# A minibinder against a Blastococcus phosphatase domain, mutation by mutation

The starting design was a helical minibinder of 93 residues, with its third and fourth helices lying against a phosphotyrosine protein phosphatase I domain-containing protein from Blastococcus. All structures and outcomes here were predicted computationally, and none was tested by experiment.

Target sequence: MAADAQVLFICTGNQCRSPLAERLATAWGKALLGHRSGELRIASAGMAASDGVAMDADSAAVLRALGGDPGGFTSRALTGELADGADLVLTMTREQRRAVLQRAPRAMRRTFTLREAADLLLHADTDGIAALPPRDRVRELAGRLNAGRAQRPSGADDDIEDPIGRPVEVHRQVGDAIAEALRPLAELLFADVPRTVPAISGTKLRVRSTVASA

Starting design: MEELLKLIKEVINSDEDTLNEKMKALYKYIEENGKKYEGNEKIKDIVEYAKKIVKFFLKNGLGEDFTFKQIIQQIREVYEDLQEAIEELEEEQ

Predicted starting complex, target first:
Amino acid sequence: MAADAQVLFICTGNQCRSPLAERLATAWGKALLGHRSGELRIASAGMAASDGVAMDADSAAVLRALGGDPGGFTSRALTGELADGADLVLTMTREQRRAVLQRAPRAMRRTFTLREAADLLLHADTDGIAALPPRDRVRELAGRLNAGRAQRPSGADDDIEDPIGRPVEVHRQVGDAIAEALRPLAELLFADVPRTVPAISGTKLRVRSTVASA
Amino acid sequence: MEELLKLIKEVINSDEDTLNEKMKALYKYIEENGKKYEGNEKIKDIVEYAKKIVKFFLKNGLGEDFTFKQIIQQIREVYEDLQEAIEELEEEQ
């Protein structure tokens, strides 16, 4: 009932990339926040998805290898209402980011490709975010990423390849790319609230004390 | 296509005082000429996106949701995506 903030992952079919991101983030949230993981709703949708389709078997296998649980997952179509309701929207490609914003232009400040968000985080001022309740961290992070957006170089490769119909090794490579990009965001969003945040100079301080290094 | 790219670049090169004028010109052009770009799905998608973003700006203006820098970045990405799509189309021919 108190879980108000939502992170929404988007891909095309909602069978490979965005379900993997959703379930990996869910697993990390449970591991890092325990009982407070319910303050964040983590969901996914597809810009051209059918409703009710199970996760792709090869992507599900990769998710399991990464520590996530594909059980009970069913796909759903992206709607403007779903995008408007999310506090952070993370897409796998720039085309998908356009699709979100076509449906929900008001979401512009909080919609990024996953790689864009990870890159922006490298240069963002994250001071104080980990001290917030988890539900407030998402909104604050989205604002800080957005503040850096105009300074990001053009032409960055933001797209994560669609593995559907491809060999399992492609699914593994895609899953690893998603995990790599997602991990620093998750470490910040799911940081345990320490009694004291370390007083270390400089921006871009990562809160590490409770995050499993594996 | 040269005319569309020129109008987009004029938005990119605007400042806060001229942005509204340039956005209006771009929107009008897309409304009047957008059907000529429907022959390629990628280009059509980018043009439809541009139209939606420009229309939203014209209704709501600059503010906390739409800062000048954010709008220019989005329009710059439209320009880059169109150039990439054009290059891909030319390589197929």

The site was rich in arginine, with a small nonpolar patch at target Leu101, Pro105 and Met108. The binder covered that patch with Tyr49, Ile53 and Phe56 from helix 3, Phe66 from the following loop, and Gln74 from helix 4. Nearby, its Asp45, Glu77 and Asp81 formed salt bridges with the target's cluster of Arg94, Arg97 and Arg98. Each step mutated the working design, meaning the best one so far. Throughout, residues numbered up to 93 are the binder's, and higher numbers are the target's.

## Step 1: Lys69Ile/Gln73Phe/Glu77Ile

Lys69Ile/Gln73Phe/Glu77Ile, all in helix 4, was predicted to diminish binding greatly and was discarded. Lys69 had no lasting partner, but Gln73 had rested against target Arg149 and Ala150, and Glu77 had paired with Arg97. With all three made hydrophobic, the binder could not be placed reliably, and no single mutation could be blamed.

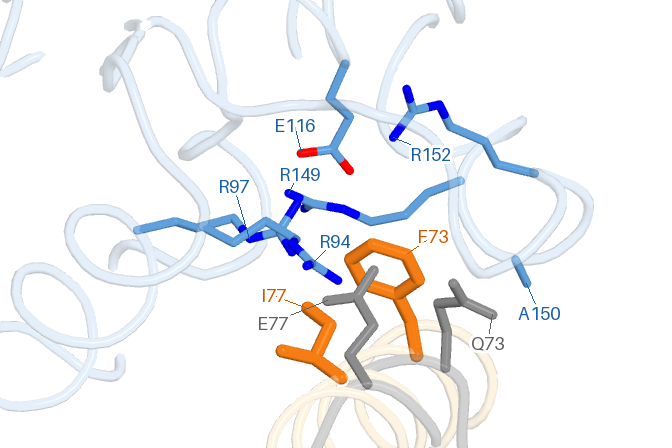
Gln73Phe and Glu77Ile near target Arg97, Glu116, Arg149 and Ala150, with old side chains gray, new ones orange and target residues blue. Only one of the repeated predictions is pictured each time, with dashes for its possible hydrogen bonds; a bond that most other predictions lack is treated as absent in the text.

## Step 2: Tyr49His/Lys69Ala/Gln74Asp

Predicted affinity was much lower with Tyr49His/Lys69Ala/Gln74Asp, so the starting design stayed. Tyr49 had lain across target Arg98, Leu101 and Gln102, and Gln74 against Met108. The variant had no dependable binding position, perhaps because the smaller histidine and shorter aspartate covered the nonpolar patch poorly.

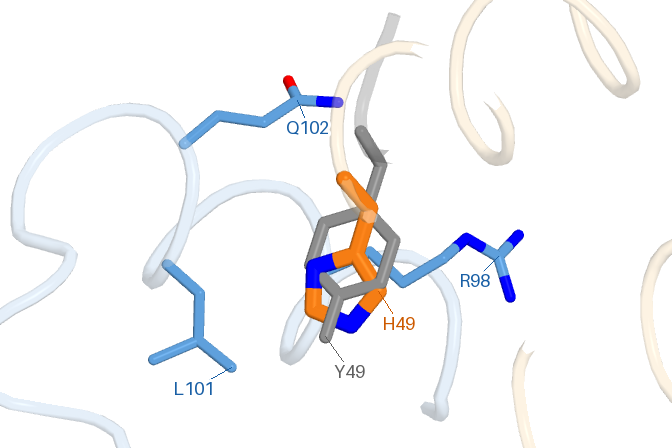
Tyr49His beside target Arg98, Leu101 and Gln102.

## Step 3: Lys52Phe

Lys52Phe, in helix 3, lowered predicted affinity and was not kept. The lysine had only grazed target Gln102, and with phenylalanine there the binder's placement became uncertain. So faint an original contact did not explain the loss.

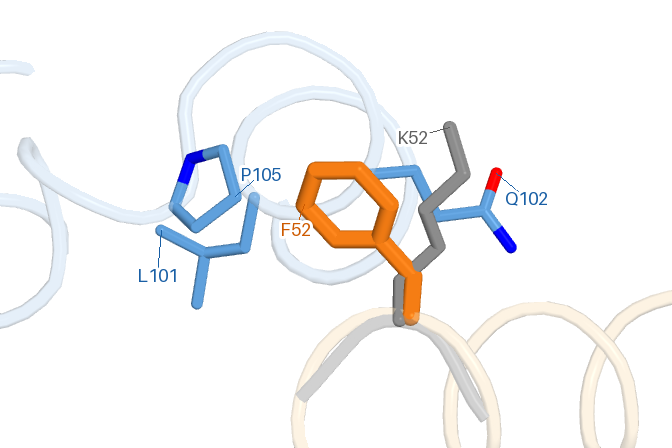
Lys52Phe laid onto the earlier design's pose, near target Leu101, Gln102 and Pro105.

## Step 4: Ile53Arg/Thr67Ile/Gln73Arg

The combination Ile53Arg/Thr67Ile/Gln73Arg was predicted to diminish binding and was dropped. Ile53 had met target Met108, Gln73 had met Arg149 and Ala150, and loop residue Thr67 had no regular partner. No reliable complex emerged. Adding two positive charges opposite an arginine-rich surface may have caused repulsion.

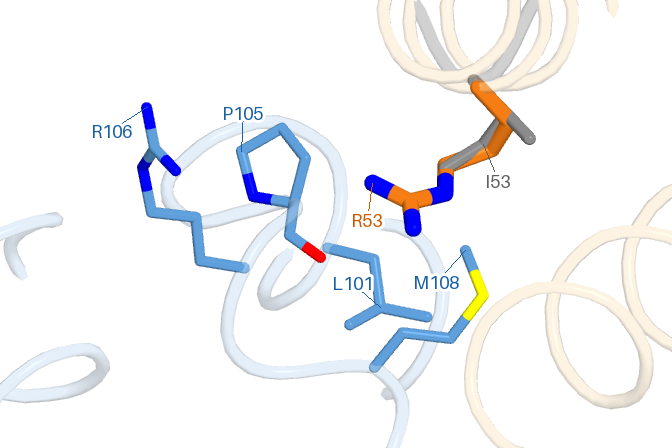
Ile53Arg superimposed on the earlier design's pose, with target Leu101, Pro105, Arg106 and Met108.

## Step 5: Asp45Ser

Asp45Ser left predicted affinity about the same, and the working design stood. In helix 3, the aspartate had bridged to target Arg98 while sitting near the similarly charged Glu95. Serine engaged neither, so losing an attraction and a repulsion together may have canceled out.

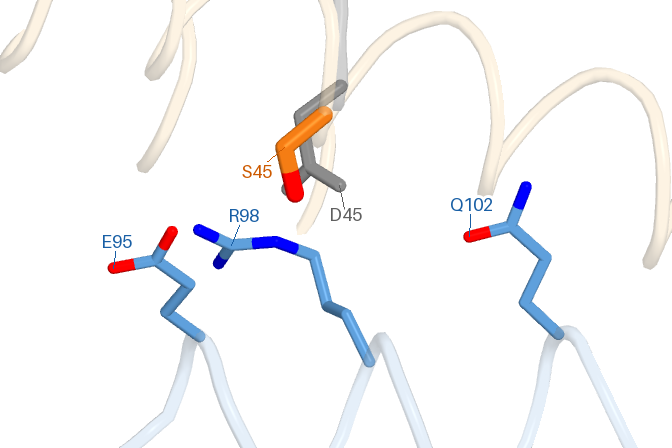
Asp45Ser with target Glu95, Arg98 and Gln102.

## Step 6: Tyr49Asp/Lys52Ser/Gln70Asn

With Tyr49Asp/Lys52Ser/Gln70Asn, predicted affinity fell steeply, and the variant was rejected. It removed the ring spanning target Arg98, Leu101 and Gln102, trimmed the lysine near Gln102, and shortened the helix 4 glutamine that hydrogen-bonded to Asn146. The binder's position became unclear. As in step 2, losing Tyr49 was a plausible but unisolated cause.

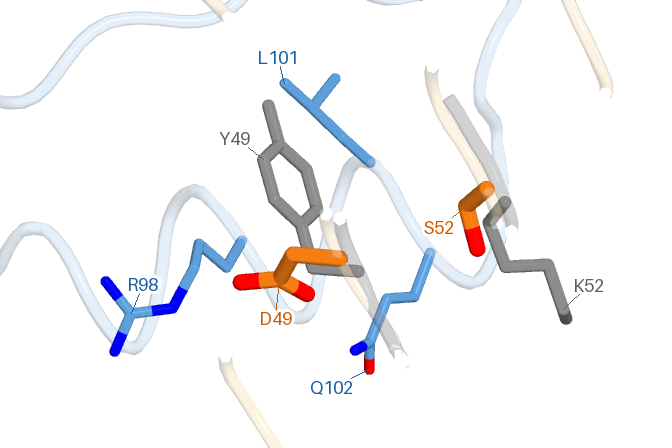
Tyr49Asp and Lys52Ser laid onto the earlier design's pose, beside target Arg98, Leu101 and Gln102.

## Step 7: Gln74Glu

Gln74Glu was predicted to boost binding greatly and became part of the working design. This helix 4 position kept its contact with target Met108 and gained a salt bridge to Arg97, while binder Glu77 gained one to Arg149. Glutamate has nearly the shape of glutamine, so it probably supplied a complementary charge without disturbing the fit.

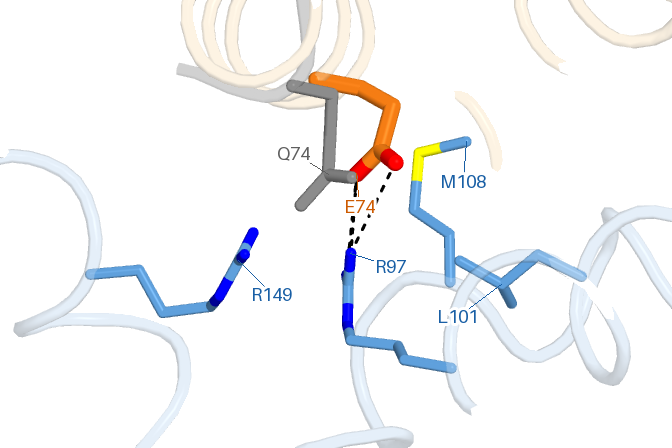
Gln74Glu among target Arg97, Leu101, Met108 and Arg149.

## Step 8: Asp45Gly/Phe56Leu/Phe66Leu

Predicted affinity was lower for Asp45Gly/Phe56Leu/Phe66Leu, which was set aside. Glycine gave up the bridge to target Arg98 and merely brushed Gln102. Phe56 had covered Pro105 and Arg106, and Phe66 had covered Met108, whereas both leucines only skimmed Met108. Since removing Asp45 had been neutral in step 5, the lost rings were the likelier cause.

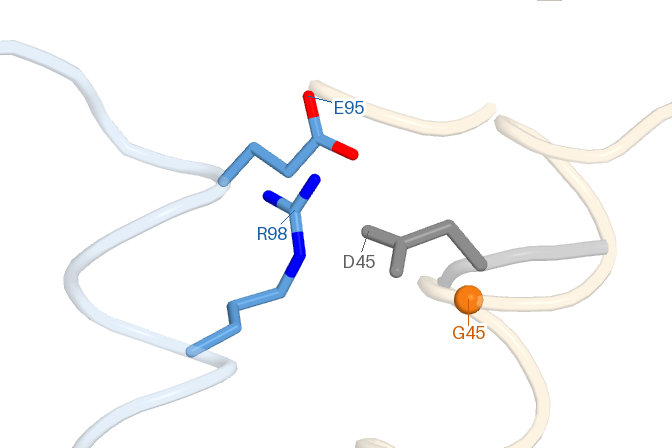
Asp45Gly near target Glu95 and Arg98.

## Step 9: Lys52Phe

Lys52Phe, now made alongside Glu74, gave higher predicted affinity and was carried forward. Where lysine leaned on target Gln102 alone, the ring also reached Pro105, although binder Ile53 lost touch with Met108. The same mutation had hurt in step 3. Possibly Glu74 had settled the binder enough for the ring to use the proline's nonpolar surface, a reminder that a mutation's effect can depend on its background.

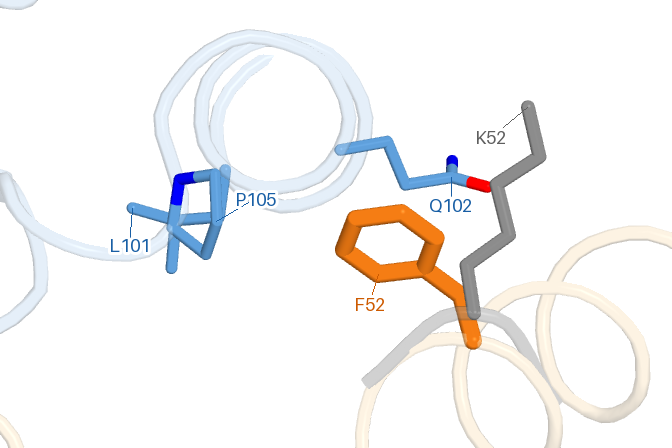
Lys52Phe beside target Leu101, Gln102 and Pro105.

## Step 10: Asn60Val/Glu64Arg/Asp65Ala

Asn60Val/Glu64Arg/Asp65Ala, in helix 3 and the loop, was predicted to diminish binding and was not adopted. Positions 60 and 64 stayed in marginal contact with target Arg106 and Arg109, respectively. Position 65 left Arg106 and only grazed Arg109, and Phe56 also lost Arg106. New contacts along helix 4 did not compensate. Replacing two acids and adding a positive charge probably suited these arginines poorly.

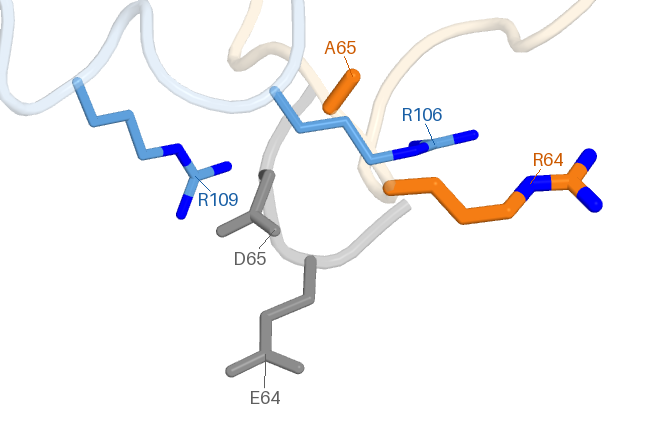
Asp65Ala and Glu64Arg with target Arg106 and Arg109.

## Step 11: Phe52Leu

Phe52Leu sharply lowered predicted affinity, so phenylalanine stayed. Leucine held on to target Gln102 but missed Pro105, and binder Tyr49 lost its contact with Gln102. Asp65 gained a salt bridge to Arg109, but this apparently could not replace the reach and flat face of the ring.

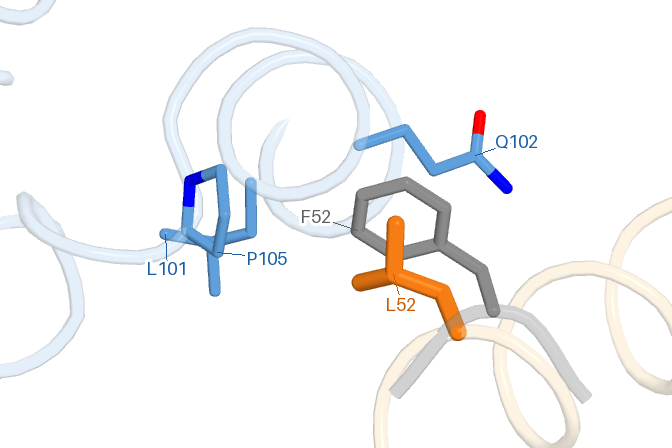
Phe52Leu beside target Leu101, Gln102 and Pro105.

## Step 12: Glu77Leu

Predicted affinity was higher with Glu77Leu, which joined the working design. The glutamate had bridged to target Arg97 and Arg149 but lay close to Glu116, whereas leucine touched those arginines only lightly. Elsewhere, Ile53 regained Met108, Phe66 reached Pro105 and Glu84 paired with Arg94, while Gln73 lost Ala150 and Glu74 lost a bridge to Arg149. Relief of the repulsion from Glu116, perhaps aided by the new contacts, may have outweighed the missing salt bridges.

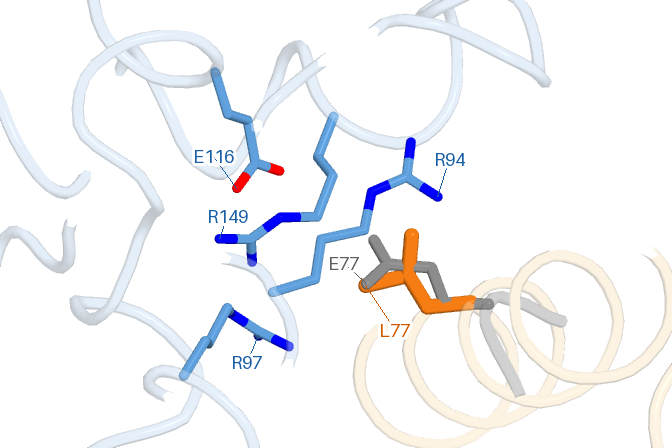
Glu77Leu among target Arg94, Arg97, Glu116 and Arg149.

## Step 13: Glu74Ile

A large drop in predicted affinity followed Glu74Ile, and glutamate was retained. Isoleucine still lay against target Met108 but could not pair with Arg97. Some packing appeared elsewhere, while Ile53 lost Met108 and Gln70 lost both Arg109 and its hydrogen bond to Asn146. Together with step 7, this suggested that position 74 needed charge as well as bulk.

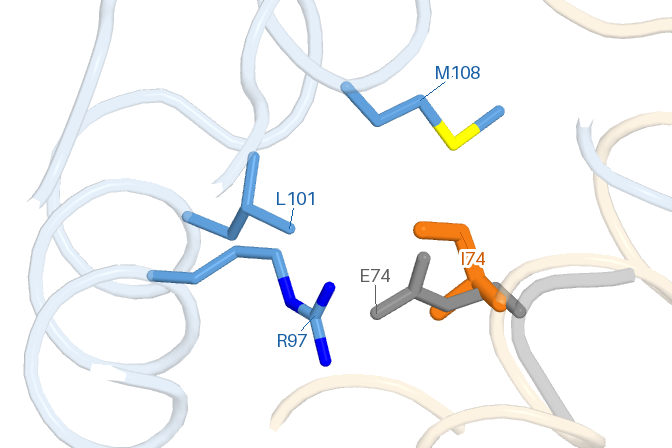
Glu74Ile with target Arg97, Leu101 and Met108.

## Step 14: Asp45Gly/Gln70Met/Gln73Tyr

Asp45Gly/Gln70Met/Gln73Tyr was predicted to boost binding, and all three mutations were kept. Gln73 had hydrogen-bonded to target Asn146 and the Ala150 backbone. Tyrosine instead bonded to Glu116 and Arg152, lying against both and against Arg149. Met70 gave up glutamine's hydrogen bond to Asn146 but nestled against Met108, Arg109 and Asn146, while Gly45 lost the bridge to Arg98 and the repulsion from Glu95.

Binder Arg76 also gained a hydrogen bond to the Arg152 backbone, although the contacts gained in step 12 disappeared. Tyrosine's ring and hydroxyl seemed well suited to this charged surface, but its contribution could not be separated from the others.

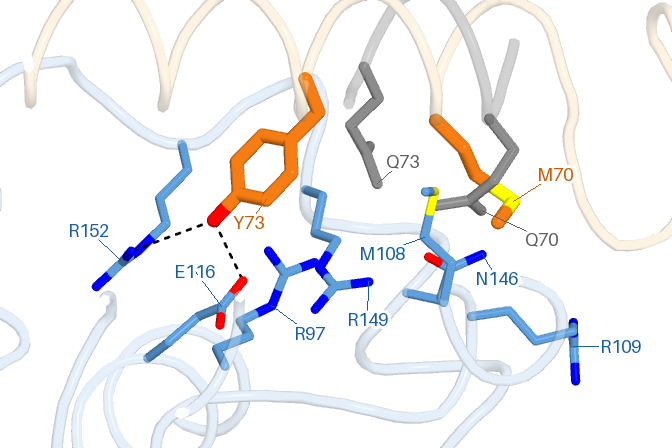
Gln73Tyr and Gln70Met with target Met108, Arg109, Glu116, Asn146, Arg149 and Arg152.

## Step 15: Ile72Val

Ile72Val made no appreciable difference to predicted affinity and was not retained. Although this position lay in helix 4, neither side chain consistently met the target, which probably explained the tolerance.

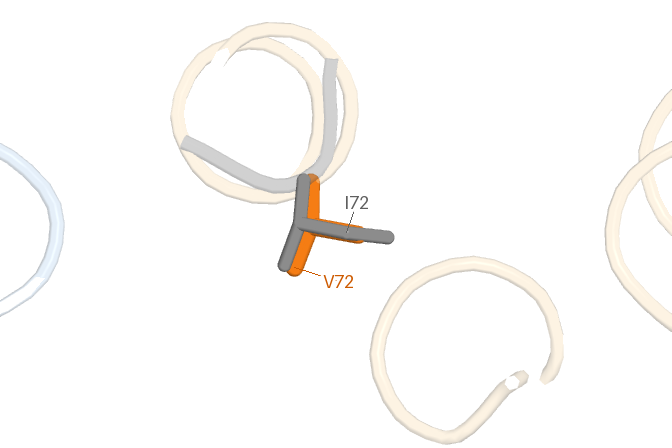
Ile72Val, with no target residue close enough to draw.

## Step 16: Tyr49Met

Tyr49Met was predicted to diminish binding, so tyrosine remained. Methionine reached the same target residues, Arg98, Leu101 and Gln102, and Phe52 gained Leu101. However, Phe56 and Asn60 lost their contacts with Arg106, and Met70 lost Asn146. The rigid ring may have seated the wider interface in a way that a flexible chain could not.

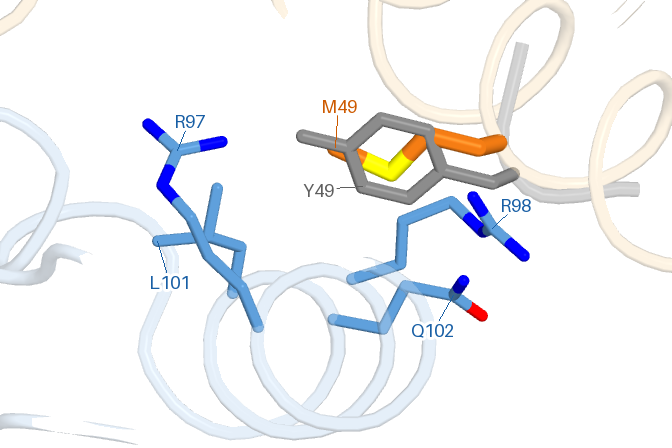
Tyr49Met beside target Arg97, Arg98, Leu101 and Gln102.

## Step 17: Leu89Tyr

Predicted affinity was essentially unchanged by Leu89Tyr, and the working design stayed as it was. Near the end of helix 4, neither residue engaged the target. A new contact between binder Leu77 and target Arg94 brought no evident benefit.

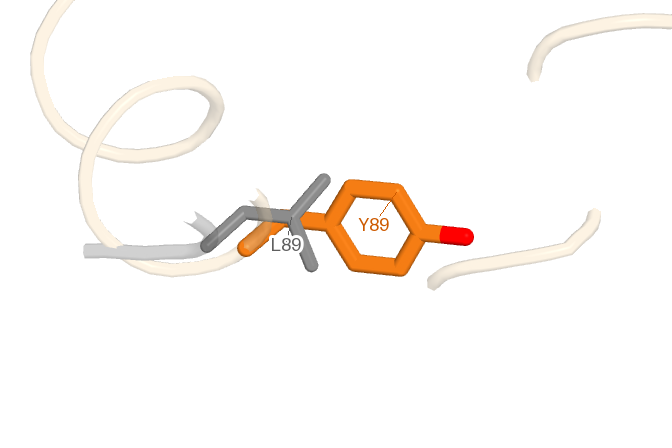
Leu89Tyr, with no target residue near enough to show.

## Step 18: Lys28Asp

Lys28Asp left predicted binding about level and was not taken up. Neither residue at this helix 2 position had a lasting target contact, suggesting that negative charge did little without a partner nearby.

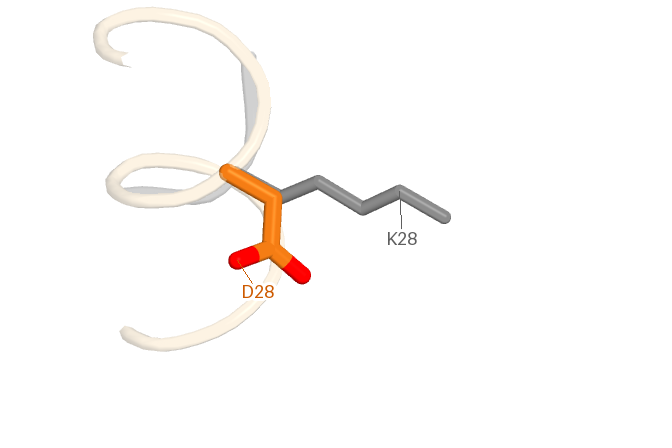
Lys28Asp, with no target residue within drawing range.

## The final design and what the target wants

The best design came from step 14, with much higher predicted affinity than the start. It carried Asp45Gly/Lys52Phe/Gln70Met/Gln73Tyr/Gln74Glu/Glu77Leu, and its interface was modeled with confidence.

Final design: MEELLKLIKEVINSDEDTLNEKMKALYKYIEENGKKYEGNEKIKGIVEYAKFIVKFFLKNGLGEDFTFKMIIYEIRLVYEDLQEAIEELEEEQ

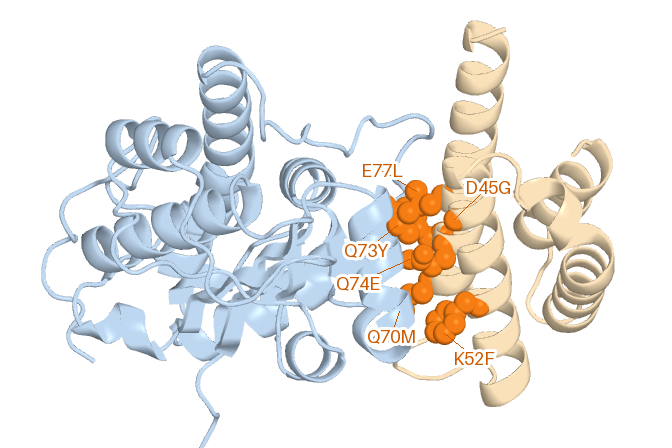
The whole final complex, with the target pale blue, the binder pale orange and side chains that differ from the start as orange spheres.

The predictions favored aromatic side chains over the target's nonpolar patch and its edges: Tyr49 across Arg98, Leu101 and Gln102, Phe52 and Phe56 at Pro105, and Phe66 at Met108. Single mutations supported the rings at 49 and 52, the latter only once Glu74 was present. Positions 56 and 66 were tested only jointly.

On helix 4, the clearest preference was for glutamate at 74, which reached both target Arg97 and Met108. Glu80 and Asp81, never varied, paired with Arg94, and Asp81 also with Arg98. Leucine was favored over glutamate at 77, near target Glu116. Met70 and Tyr73, favored as a set with Gly45, covered the surface from Met108 to Arg152.

The predictions argued against replacing the interface rings with smaller or more flexible side chains and, less directly, against adding positive charge opposite the arginines. Mutations away from the interface did little. Overall, they favored a broad aromatic surface flanked by acids that reached the target's arginines while staying clear of its glutamates.